The target was S-ribosylhomocysteine lyase from Actinomycetes, an enzyme that helps recycle a spent methyl donor and, in many bacteria, supplies the precursor of a signalling molecule. The site posed a mixed chemical problem. Its middle was greasy, with Val32, Leu34, Met71, Trp85 and Val87 on strands. Around that ran a polar and charged rim: Asn21, Gln23 and Asn72 on strands, Glu56, Arg64 and Gln65 on helices, and flexible loops at the chain start and near Leu114 to Cys120. A binder had to cover the grease without stranding polar groups there, and still satisfy the rim.

Target: MKQSHDLDHRHVVPPYLRIVNEQTVPGTSQPVALWDFRVAQPNVSQVPGPVMHSLEHFLGTYVRQHHSTIMNVGPMGCMTGLYVWTVGPWSFDDLAGVIAAGLRSIEDADEVPLANVIQCGWAEHHSLEGVKELAARLLAERDQWGDPGPDAHEVSTADLRELSAGR

The binder was a minibinder of 66 residues, whose two helices both faced the target.

Starting binder: SSEEYKEIVDMLQAAAESMKQEIKYFKEAEEESDGEAAEEYKQYLSKARAALKLLQEILKRMLAAS

Computed backbone of the complex, before any changes:
Amino acid sequence: MKQSHDLDHRHVVPPYLRIVNEQTVPGTSQPVALWDFRVAQPNVSQVPGPVMHSLEHFLGTYVRQHHSTIMNVGPMGCMTGLYVWTVGPWSFDDLAGVIAAGLRSIEDADEVPLANVIQCGWAEHHSLEGVKELAARLLAERDQWGDPGPDAHEVSTADLRELSAGR
Amino acid sequence: SSEEYKEIVDMLQAAAESMKQEIKYFKEAEEESDGEAAEEYKQYLSKARAALKLLQEILKRMLAAS
Repeated sequence: MKQSHDLDHRHVVPPYLRIVNEQTVPGTSQPVALWDFRVAQPNVSQVPGPVMHSLEHFLGTYVRQHHSTIMNVGPMGCMTGLYVWTVGPWSFDDLAGVIAAGLRSIEDADEVPLANVIQCGWAEHHSLEGVKELAARLLAERDQWGDPGPDAHEVSTADLRELSAGR
Repeated sequence: SSEEYKEIVDMLQAAAESMKQEIKYFKEAEEESDGEAAEEYKQYLSKARAALKLLQEILKRMLAAS
């Protein structure tokens, strides 16, 4: 099985969309993949909590309504991106197109979907204006989503040993 | 690698549990609503249940192979 690995976060240039783990479903030819949609510079900035929460609601709702093989969209704990899980032969162009369409759907939204005390753990923890601003910035850089930066590379054992030595 | 296979299995298991909880909450929300809101919840639940079924089928295959 061919697999992608996490990048060394010190050398990436967001935004980008990239497979970080891909497996073949046993007994089939179908891949199952985990994608990194990185939207903020690791260790430098984070998406504000209300903005990320709103982004998750918009994209999560959009993919659920329009695509049956995008299984989940969820924020990273570090708040610098989202994980997307897919089943089937998703290309970069196809998934990036779906995410871009989901972001465009935010432009004319009057409210964050499912942002109420019944359906959301913290219904007031949202920012409609913040998520519109973030979506516009991500869309403006759409052509760069395939490029994690000129110095991007996968985490290596050598890098980890260097860090431990105080370099 | 076997480590990356296990990683994706673990993440899919966590996603399945999260989806079960999501479905539970939206089922309750649907039962407490009416009209267009209730219909919107029904459509979302239909798609969420289909996605969970697919995810569970994938997990069954992946766990059986490991």

Every structure and every binding outcome described here was computed by a structure prediction model; nothing was measured.

In the starting model, the binder's first helix placed Ile8, Met11 and Leu12 on the strands, with Glu4 and Glu7 reaching the polar edge and Glu22 paired with the target's Arg64. The second helix contributed Tyr44, Lys47, Leu54, Ile58, Arg61, Met62 and Ala65. Each trial altered the current lead, which at first was this starting binder.

Trial 1 tested E7H/M11L/A15Q, all on the first helix. For binding to the target, the combination was predicted to be strongly harmful, and the lead stayed as it was. In the lead, Glu7 hydrogen-bonded to the target's Asn21, Met11 lay against Leu34 and Trp85, and Ala15 only grazed Asn72. With the changes, the model could not settle on a placement for the binder, so there were no new contacts to compare. One possible reason is that Gln15 brought a larger, polar side chain to a spot that had held a small one, but the three changes were not separated.

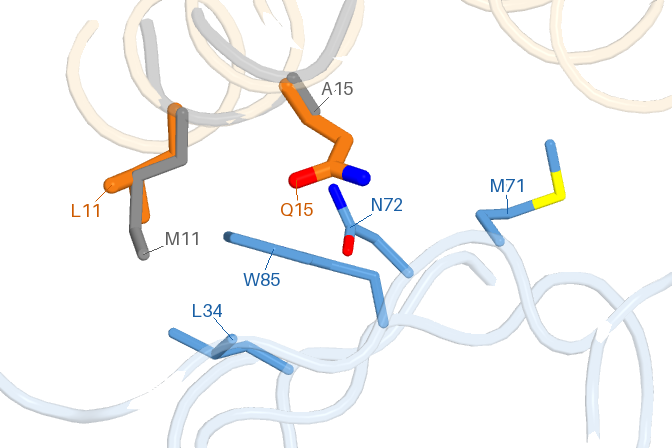
M11L and A15Q laid onto the earlier pose, with the new side chains in orange, the old in gray, and the target's Leu34, Met71, Asn72 and Trp85 in blue. The close-ups each come from a single predicted structure, whose polar contacts are dashed; a bond that most other predictions lack is treated as absent in the text.

Trial 2 changed the binder by E4S alone, near the start of the first helix. What followed for predicted binding was no real net effect, and the lead was kept unchanged. Glu4 had hydrogen-bonded to the target's His5 and packed against it, while its backbone bonded to Asn21. Ser4 gave up His5 but kept the backbone bond, hydrogen-bonded to Gln23 and rested on Gln3. The likely reading is that one set of polar contacts stood in for another.

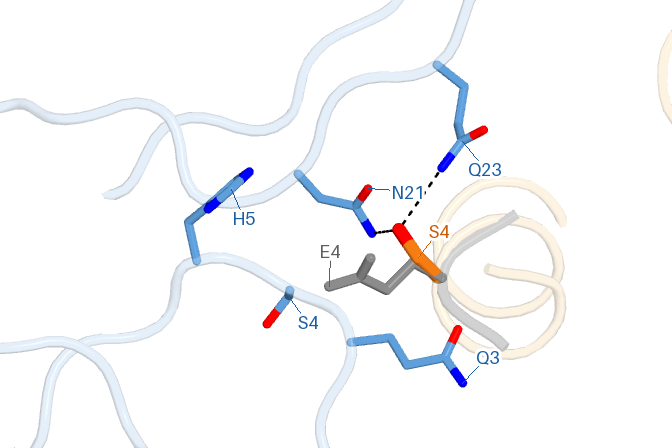
E4S beside the target's Gln3, Ser4, His5, Asn21 and Gln23.

Trial 3 tested Y44L, on the second helix. Computationally, the binder carrying this change bound far more favorably than the running best, and it became the current lead. Tyr44 had packed against the target's Thr61 and Arg64. Leu44 kept both contacts and added Gln65. Elsewhere, the binder's Glu7 swapped its hydrogen bond to Asn21 for bonds to the target's Ser4. A compact greasy side chain may simply have fitted better here than a bulky aromatic one, though contacts this similar do not fully explain so large a predicted gain.

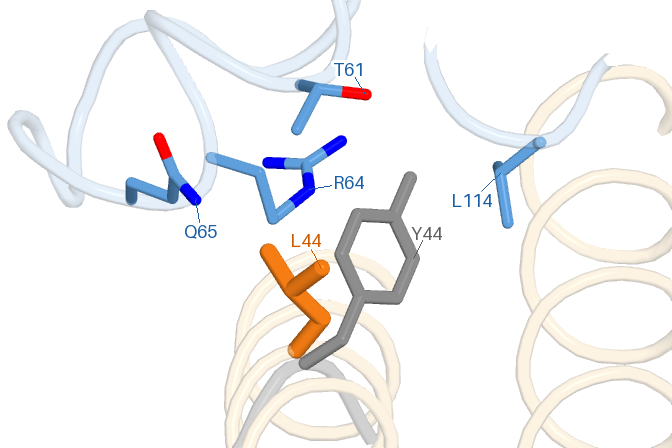
Y44L beside the target's Thr61, Arg64, Gln65 and Leu114.

Trial 4 combined M19A/L44F/L55R, one change on the first helix and two on the second. With them, the binder was predicted to bind much more loosely, and the lead stood. Met19 had covered the target's Met71 and Asn72, Leu44 had lain on Thr61, Arg64 and Gln65, and Leu55 had packed on Met71. The model gave no dependable placement afterwards. Arg55 would have set a positive charge beside greasy Met71, a plausible source of trouble, but Ala19 and Phe44 could have contributed as well.

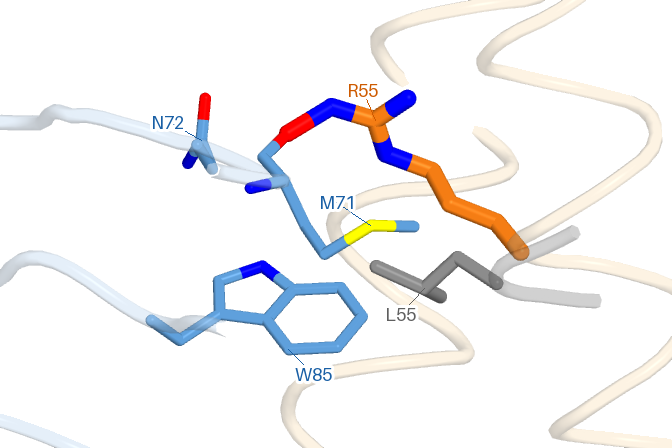
L55R beside the target's Met71, Asn72 and Trp85.

Trial 5 combined E3D/Y25H/A51G. Predicted affinity for the set was compromised, plainly though not drastically, and the lead was retained. Glu3 had made slight contact with the target's Ser4, and Asp3 made none that lasted. Tyr25 had brushed Gln119 and Cys120, whereas the side chain of His25 hydrogen-bonded to the backbone of Gln119. Ala51 had skimmed Arg64 and Met71, and Gly51 reached only Met71. The binder's Met19 also lost Asn72, and Glu7 lost its packing on Gln3 and Ser4. These scattered losses may have outweighed the one new bond.

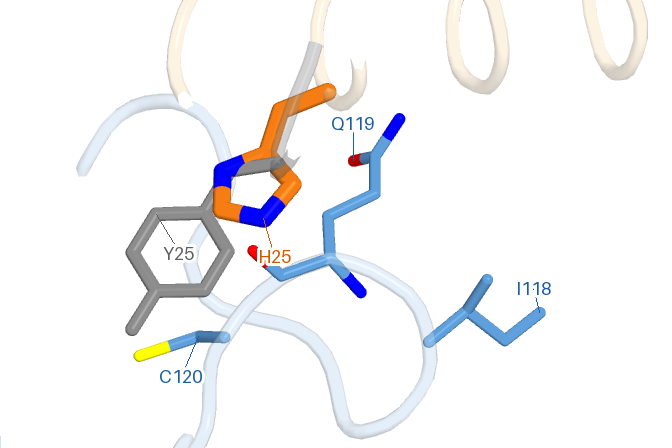
Y25H beside the target's Ile118, Gln119 and Cys120.

Trial 6 combined D10E/R61P. For binding to the target, the pair was predicted to be severely harmful, and the lead did not change. Asp10 had no lasting contact with the target. Arg61, on the second helix, packed on Val25 and hydrogen-bonded through its side chain to the backbone of Pro26. No trustworthy placement came back for the changed binder. Proline tends to disrupt helices and could not have replaced arginine's hydrogen bond, so it is the likelier culprit, although the pair was never split.

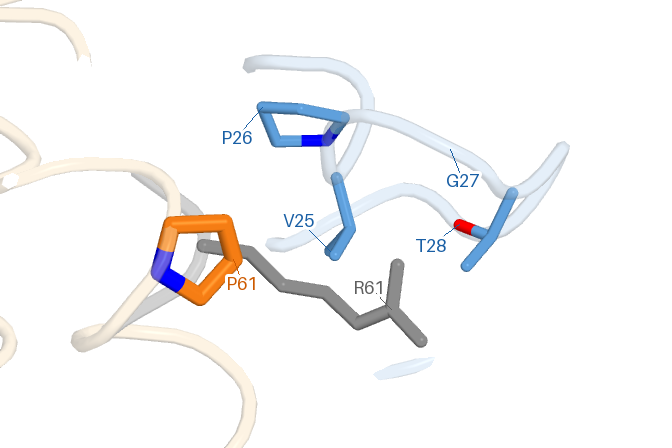
R61P laid onto the earlier pose, beside the target's Val25, Pro26, Gly27 and Thr28.

Trial 7 changed the binder by A29S alone, toward the end of the first helix. What followed for predicted binding was a large impairment, and the lead remained in place. Ala29 had packed against the target's Val117. With Ser29, the model no longer placed the binder reliably, so the contacts cannot show what failed. Serine is slightly larger than alanine and polar, which may have suited a snug spot beside a greasy valine poorly.

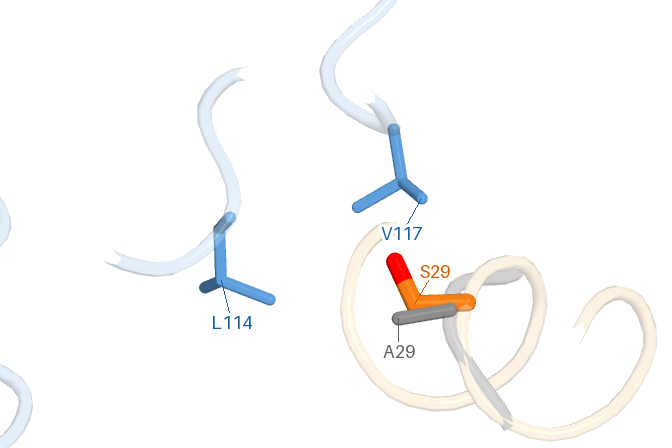
A29S laid onto the earlier pose, beside the target's Leu114 and Val117.

Trial 8 combined E4Q/A15Y/L55Q. Computationally, this binder bound far less favorably than the running best, which was kept. Gln4 lost the hydrogen bond to the target's His5, gained one to Ser4, and kept its backbone bond to Asn21. Tyr15 still covered Asn72 and Trp85, as Ala15 had, and Gln55 still touched Met71, as Leu55 had. The binder's Glu7 moved its hydrogen bonding from Ser4 to Asn21. Gln55 set a polar group against greasy Met71, which may have cost something, but contacts so well preserved do not account for the size of the drop.

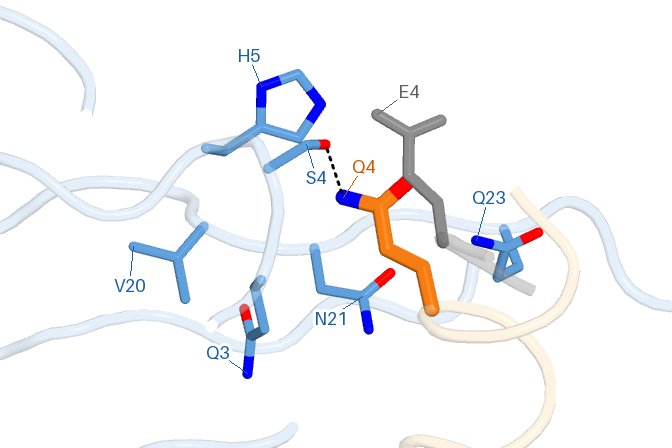
E4Q beside the target's Gln3, Ser4, His5, Val20, Asn21 and Gln23.

Trial 9 combined E4Q/E22Q/E28M, all on the first helix. After these changes, the binder was predicted to bind much more loosely, and the lead was unchanged. Gln4 again left His5, now packing on the target's Ser4 and Asn21 while keeping its backbone bond to Asn21. Glu22 had formed a salt bridge with Arg64, and Gln22 made only a hydrogen bond to it. Glu28 had grazed Val117 and Gln119, and Met28 grazed Ile118 instead. Losing the negative charge opposite Arg64 is a reasonable suspect, but this trial could not single it out.

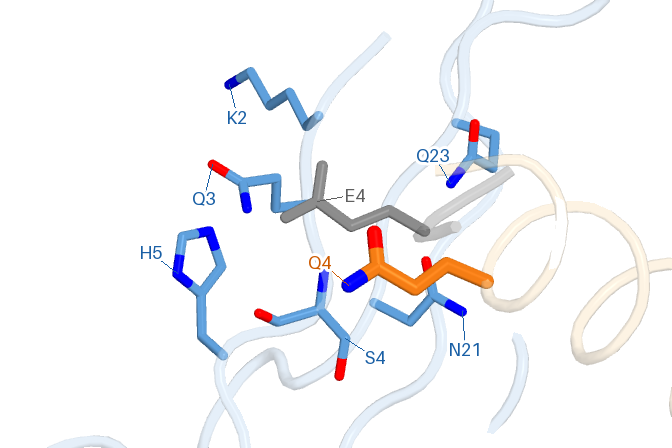
E4Q beside the target's Lys2, Gln3, Ser4, His5, Asn21 and Gln23.

Trial 10 combined I8L/R61L, one change on each helix. Predicted affinity for the pair was plainly improved, and the double change was carried forward as the current lead. Ile8 had covered the target's Asn21, Gln23, Val32 and Trp85, and Leu8 kept all but Val32. Leu61 retained the packing on Val25 but lost arginine's hydrogen bond to the backbone of Pro26. The binder's Ala15 also let go of Asn72. The count of contacts fell, so they do not explain the gain. One possibility is that uncharged leucine sat more comfortably than arginine beside greasy Val25.

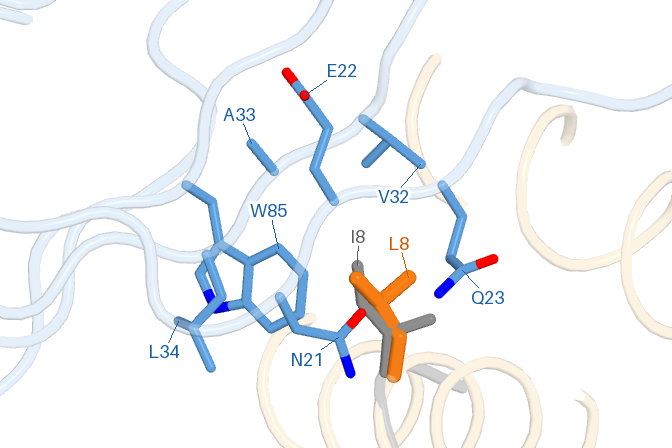
I8L beside the target's Asn21, Glu22, Gln23, Val32, Ala33, Leu34 and Trp85.

Trial 11 combined E4S/S18H/F26Y, all on the first helix. For binding to the target, the set was predicted to be clearly beneficial, and it became the current lead. Ser4 gave up His5, kept its backbone bond to Asn21, hydrogen-bonded to Gln23 and packed on the target's Gln3 and Ser4. Ser18 had only skimmed Asn72, whereas His18 hydrogen-bonded to both Glu56 and Asn72 and packed on Pro75. Tyr26 stayed on Leu114, as Phe26 had. The binder's Glu7 lost its contacts with the target's Ser4. The new histidine bonds to a polar patch are the likeliest help, though the three changes arrived together.

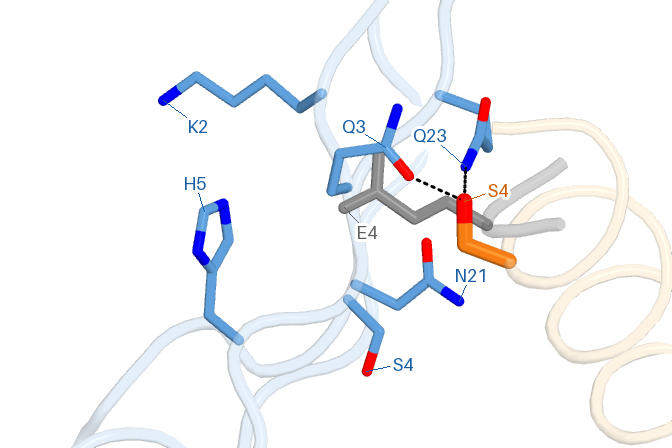
E4S beside the target's Lys2, Gln3, Ser4, His5, Asn21 and Gln23.

Trial 12 combined S1E/A29I/A65L. What followed for predicted binding was a large impairment, and the lead was left alone. Ser1, in the loop before the first helix, had brushed the target's Met1, Lys2 and Gln3. Ala29 had lightly touched Leu114, and Ala65 had packed on Pro26. The model found no convincing placement for the changed binder. Ile29 was much bulkier than alanine and may have had too little room, but Glu1 and Leu65 remain possible causes.

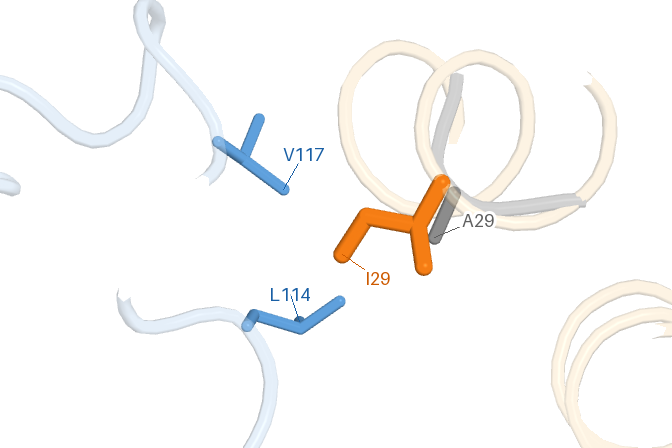
A29I laid onto the earlier pose, beside the target's Leu114 and Val117.

Trial 13 combined M19L/E22Q. Computationally, the binder with this pair bound less favorably than the running best, by a plain margin, and the lead held. Met19 had packed on the target's Met71 and Asn72, and Leu19 touched them only lightly. Gln22 lost the salt bridge with Arg64 and was left with faint contacts to Arg64 and its neighbors. The binder's Tyr25 also lost Cys120, and Glu28 lost Gln119. Neutral glutamine could not pair with arginine's charge, which probably hurt, with the weaker Leu19 packing as a second candidate.

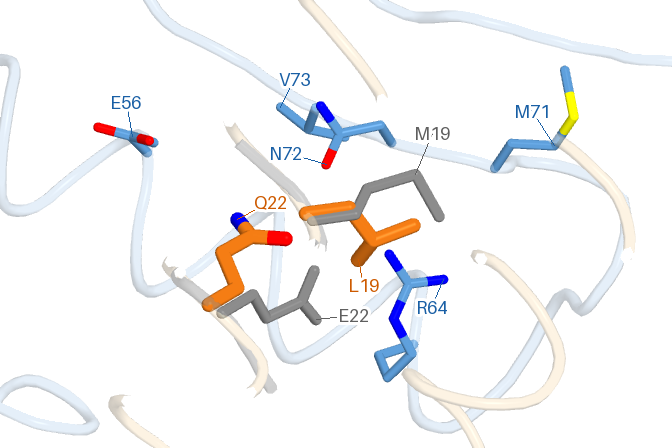
M19L and E22Q beside the target's Glu56, Arg64, Met71, Asn72 and Val73.

Trial 14 combined L8F/M11R/Y25F. After these changes, the binder was predicted to bind about as before, so the lead was not replaced. Phe8 kept leucine's contacts and added Val32 and Ala33. Arg11 formed a salt bridge with the target's Asp6 and a hydrogen bond to Tyr83, while still packing on Leu34 and Trp85. Phe25 lost tyrosine's hydrogen bond to the backbone of Gln119 and its contact with Cys120, but reached Trp122. The binder's Ser4 also lost its bond to Gln23. Gains and losses may have cancelled.

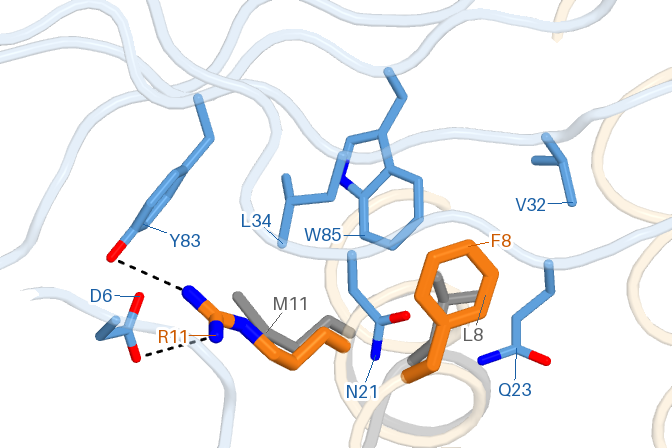
L8F and M11R beside the target's Asp6, Asn21, Gln23, Val32, Leu34, Tyr83 and Trp85.

Trial 15 combined L55V/L61W, both on the second helix. Predicted affinity for the pair was severely compromised, and the lead carried on. Leu55 had packed on the target's Met71, and Leu61 had lightly touched Val25 and Pro26. No reliable placement emerged with the changes. Tryptophan is far larger than leucine and may not have fitted, but the shorter Val55 could also have mattered.

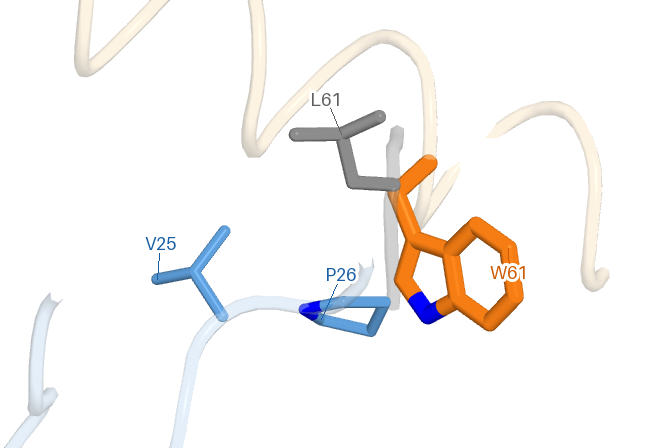
L61W beside the target's Val25 and Pro26.

Trial 16 combined Y25I/Y26F/L54Q. For binding to the target, the set was predicted to be strongly harmful, and the lead was kept. Ile25 lost tyrosine's hydrogen bond to Gln119 along with its contacts to Leu114 and Cys120, and packed on Val117 and Gln119. Phe26 held on to Leu114, and Gln54 to Met71. The binder's His18 lost Pro75. Gln54 put a polar group against greasy Met71, one likely cost among several that cannot be separated.

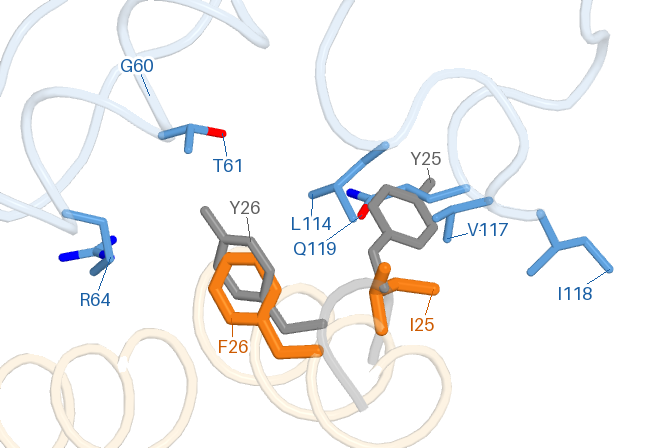
Y25I and Y26F beside the target's Gly60, Thr61, Arg64, Leu114, Val117, Ile118 and Gln119.

Trial 17 changed the binder by I58W alone, on the second helix. What followed for predicted binding was a large impairment, and the lead stood. Ile58 had packed on the target's Val25 and Val87. With Trp58, the model had no dependable placement to offer. The most economical explanation is size: tryptophan is much bulkier than isoleucine and may not have fitted between the helix and the strands.

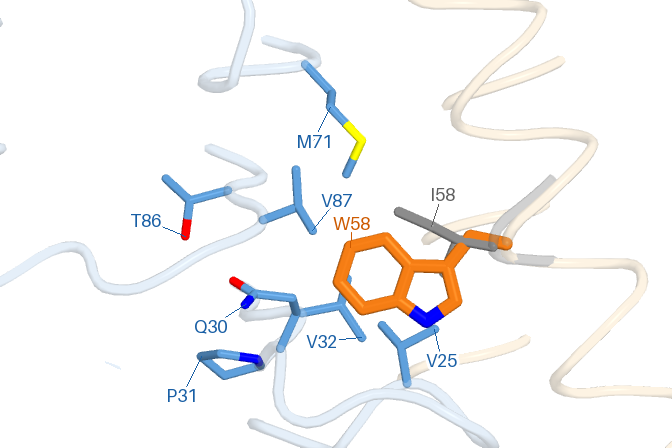
I58W laid onto the earlier pose, beside the target's Val25, Gln30, Pro31, Val32, Met71, Thr86 and Val87.

The best design overall was therefore the lead set in trial 11. It carried E4S/I8L/S18H/F26Y/Y44L/R61L relative to the start, and its predicted binding was far better than the starting binder's.

Final binder: SSESYKELVDMLQAAAEHMKQEIKYYKEAEEESDGEAAEEYKQLLSKARAALKLLQEILKLMLAAS

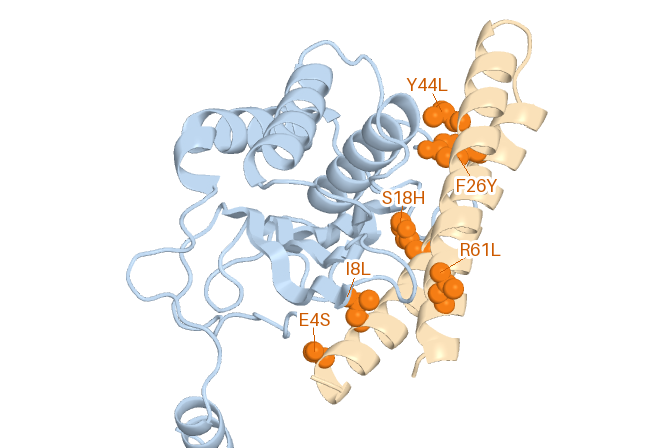
The whole final complex, with the target in pale blue, the binder in pale orange, and the side chains that differ from the start as orange spheres.

Taken together, the predictions favored a binder that lays medium-sized greasy side chains over the target's strands and keeps its polar groups for the rim. On the first helix, Leu8, Met11 and Leu12 covered the stretch from Val32 to Trp85. Position 8 accepted leucine, and phenylalanine appeared in a set that broke even, as did arginine at position 11, where Asp6 and Tyr83 could answer it. On the second helix, Leu54 and Leu55 sat on Met71, and every set that replaced either one was predicted to do much worse, so leucine is the safer choice at both. Ile58 is best left alone, since tryptophan there failed by itself. Leucine at position 44 has the firmest support, because that change was tested alone and brought a large predicted gain.

On the rim, the predictions favored a negative charge at position 22 to meet Arg64; both sets with glutamine there lost ground. Histidine at position 18 looked useful for reaching Glu56 and Asn72, though it was never tested alone. Position 4 tolerated serine in place of glutamate, while glutamine appeared only in losing sets. Met19 is worth keeping, as sets with alanine or leucine there fell back. Tyrosine at position 25 held the backbone of Gln119, but a set with phenylalanine there came out level, so that bond may not be essential.

The main things to avoid are polar or bulky replacements at Ala29, where serine alone was enough for a large predicted loss, and proline or tryptophan at position 61, where leucine came with a gain. Sets that enlarged Ala15 also did badly, though never in isolation.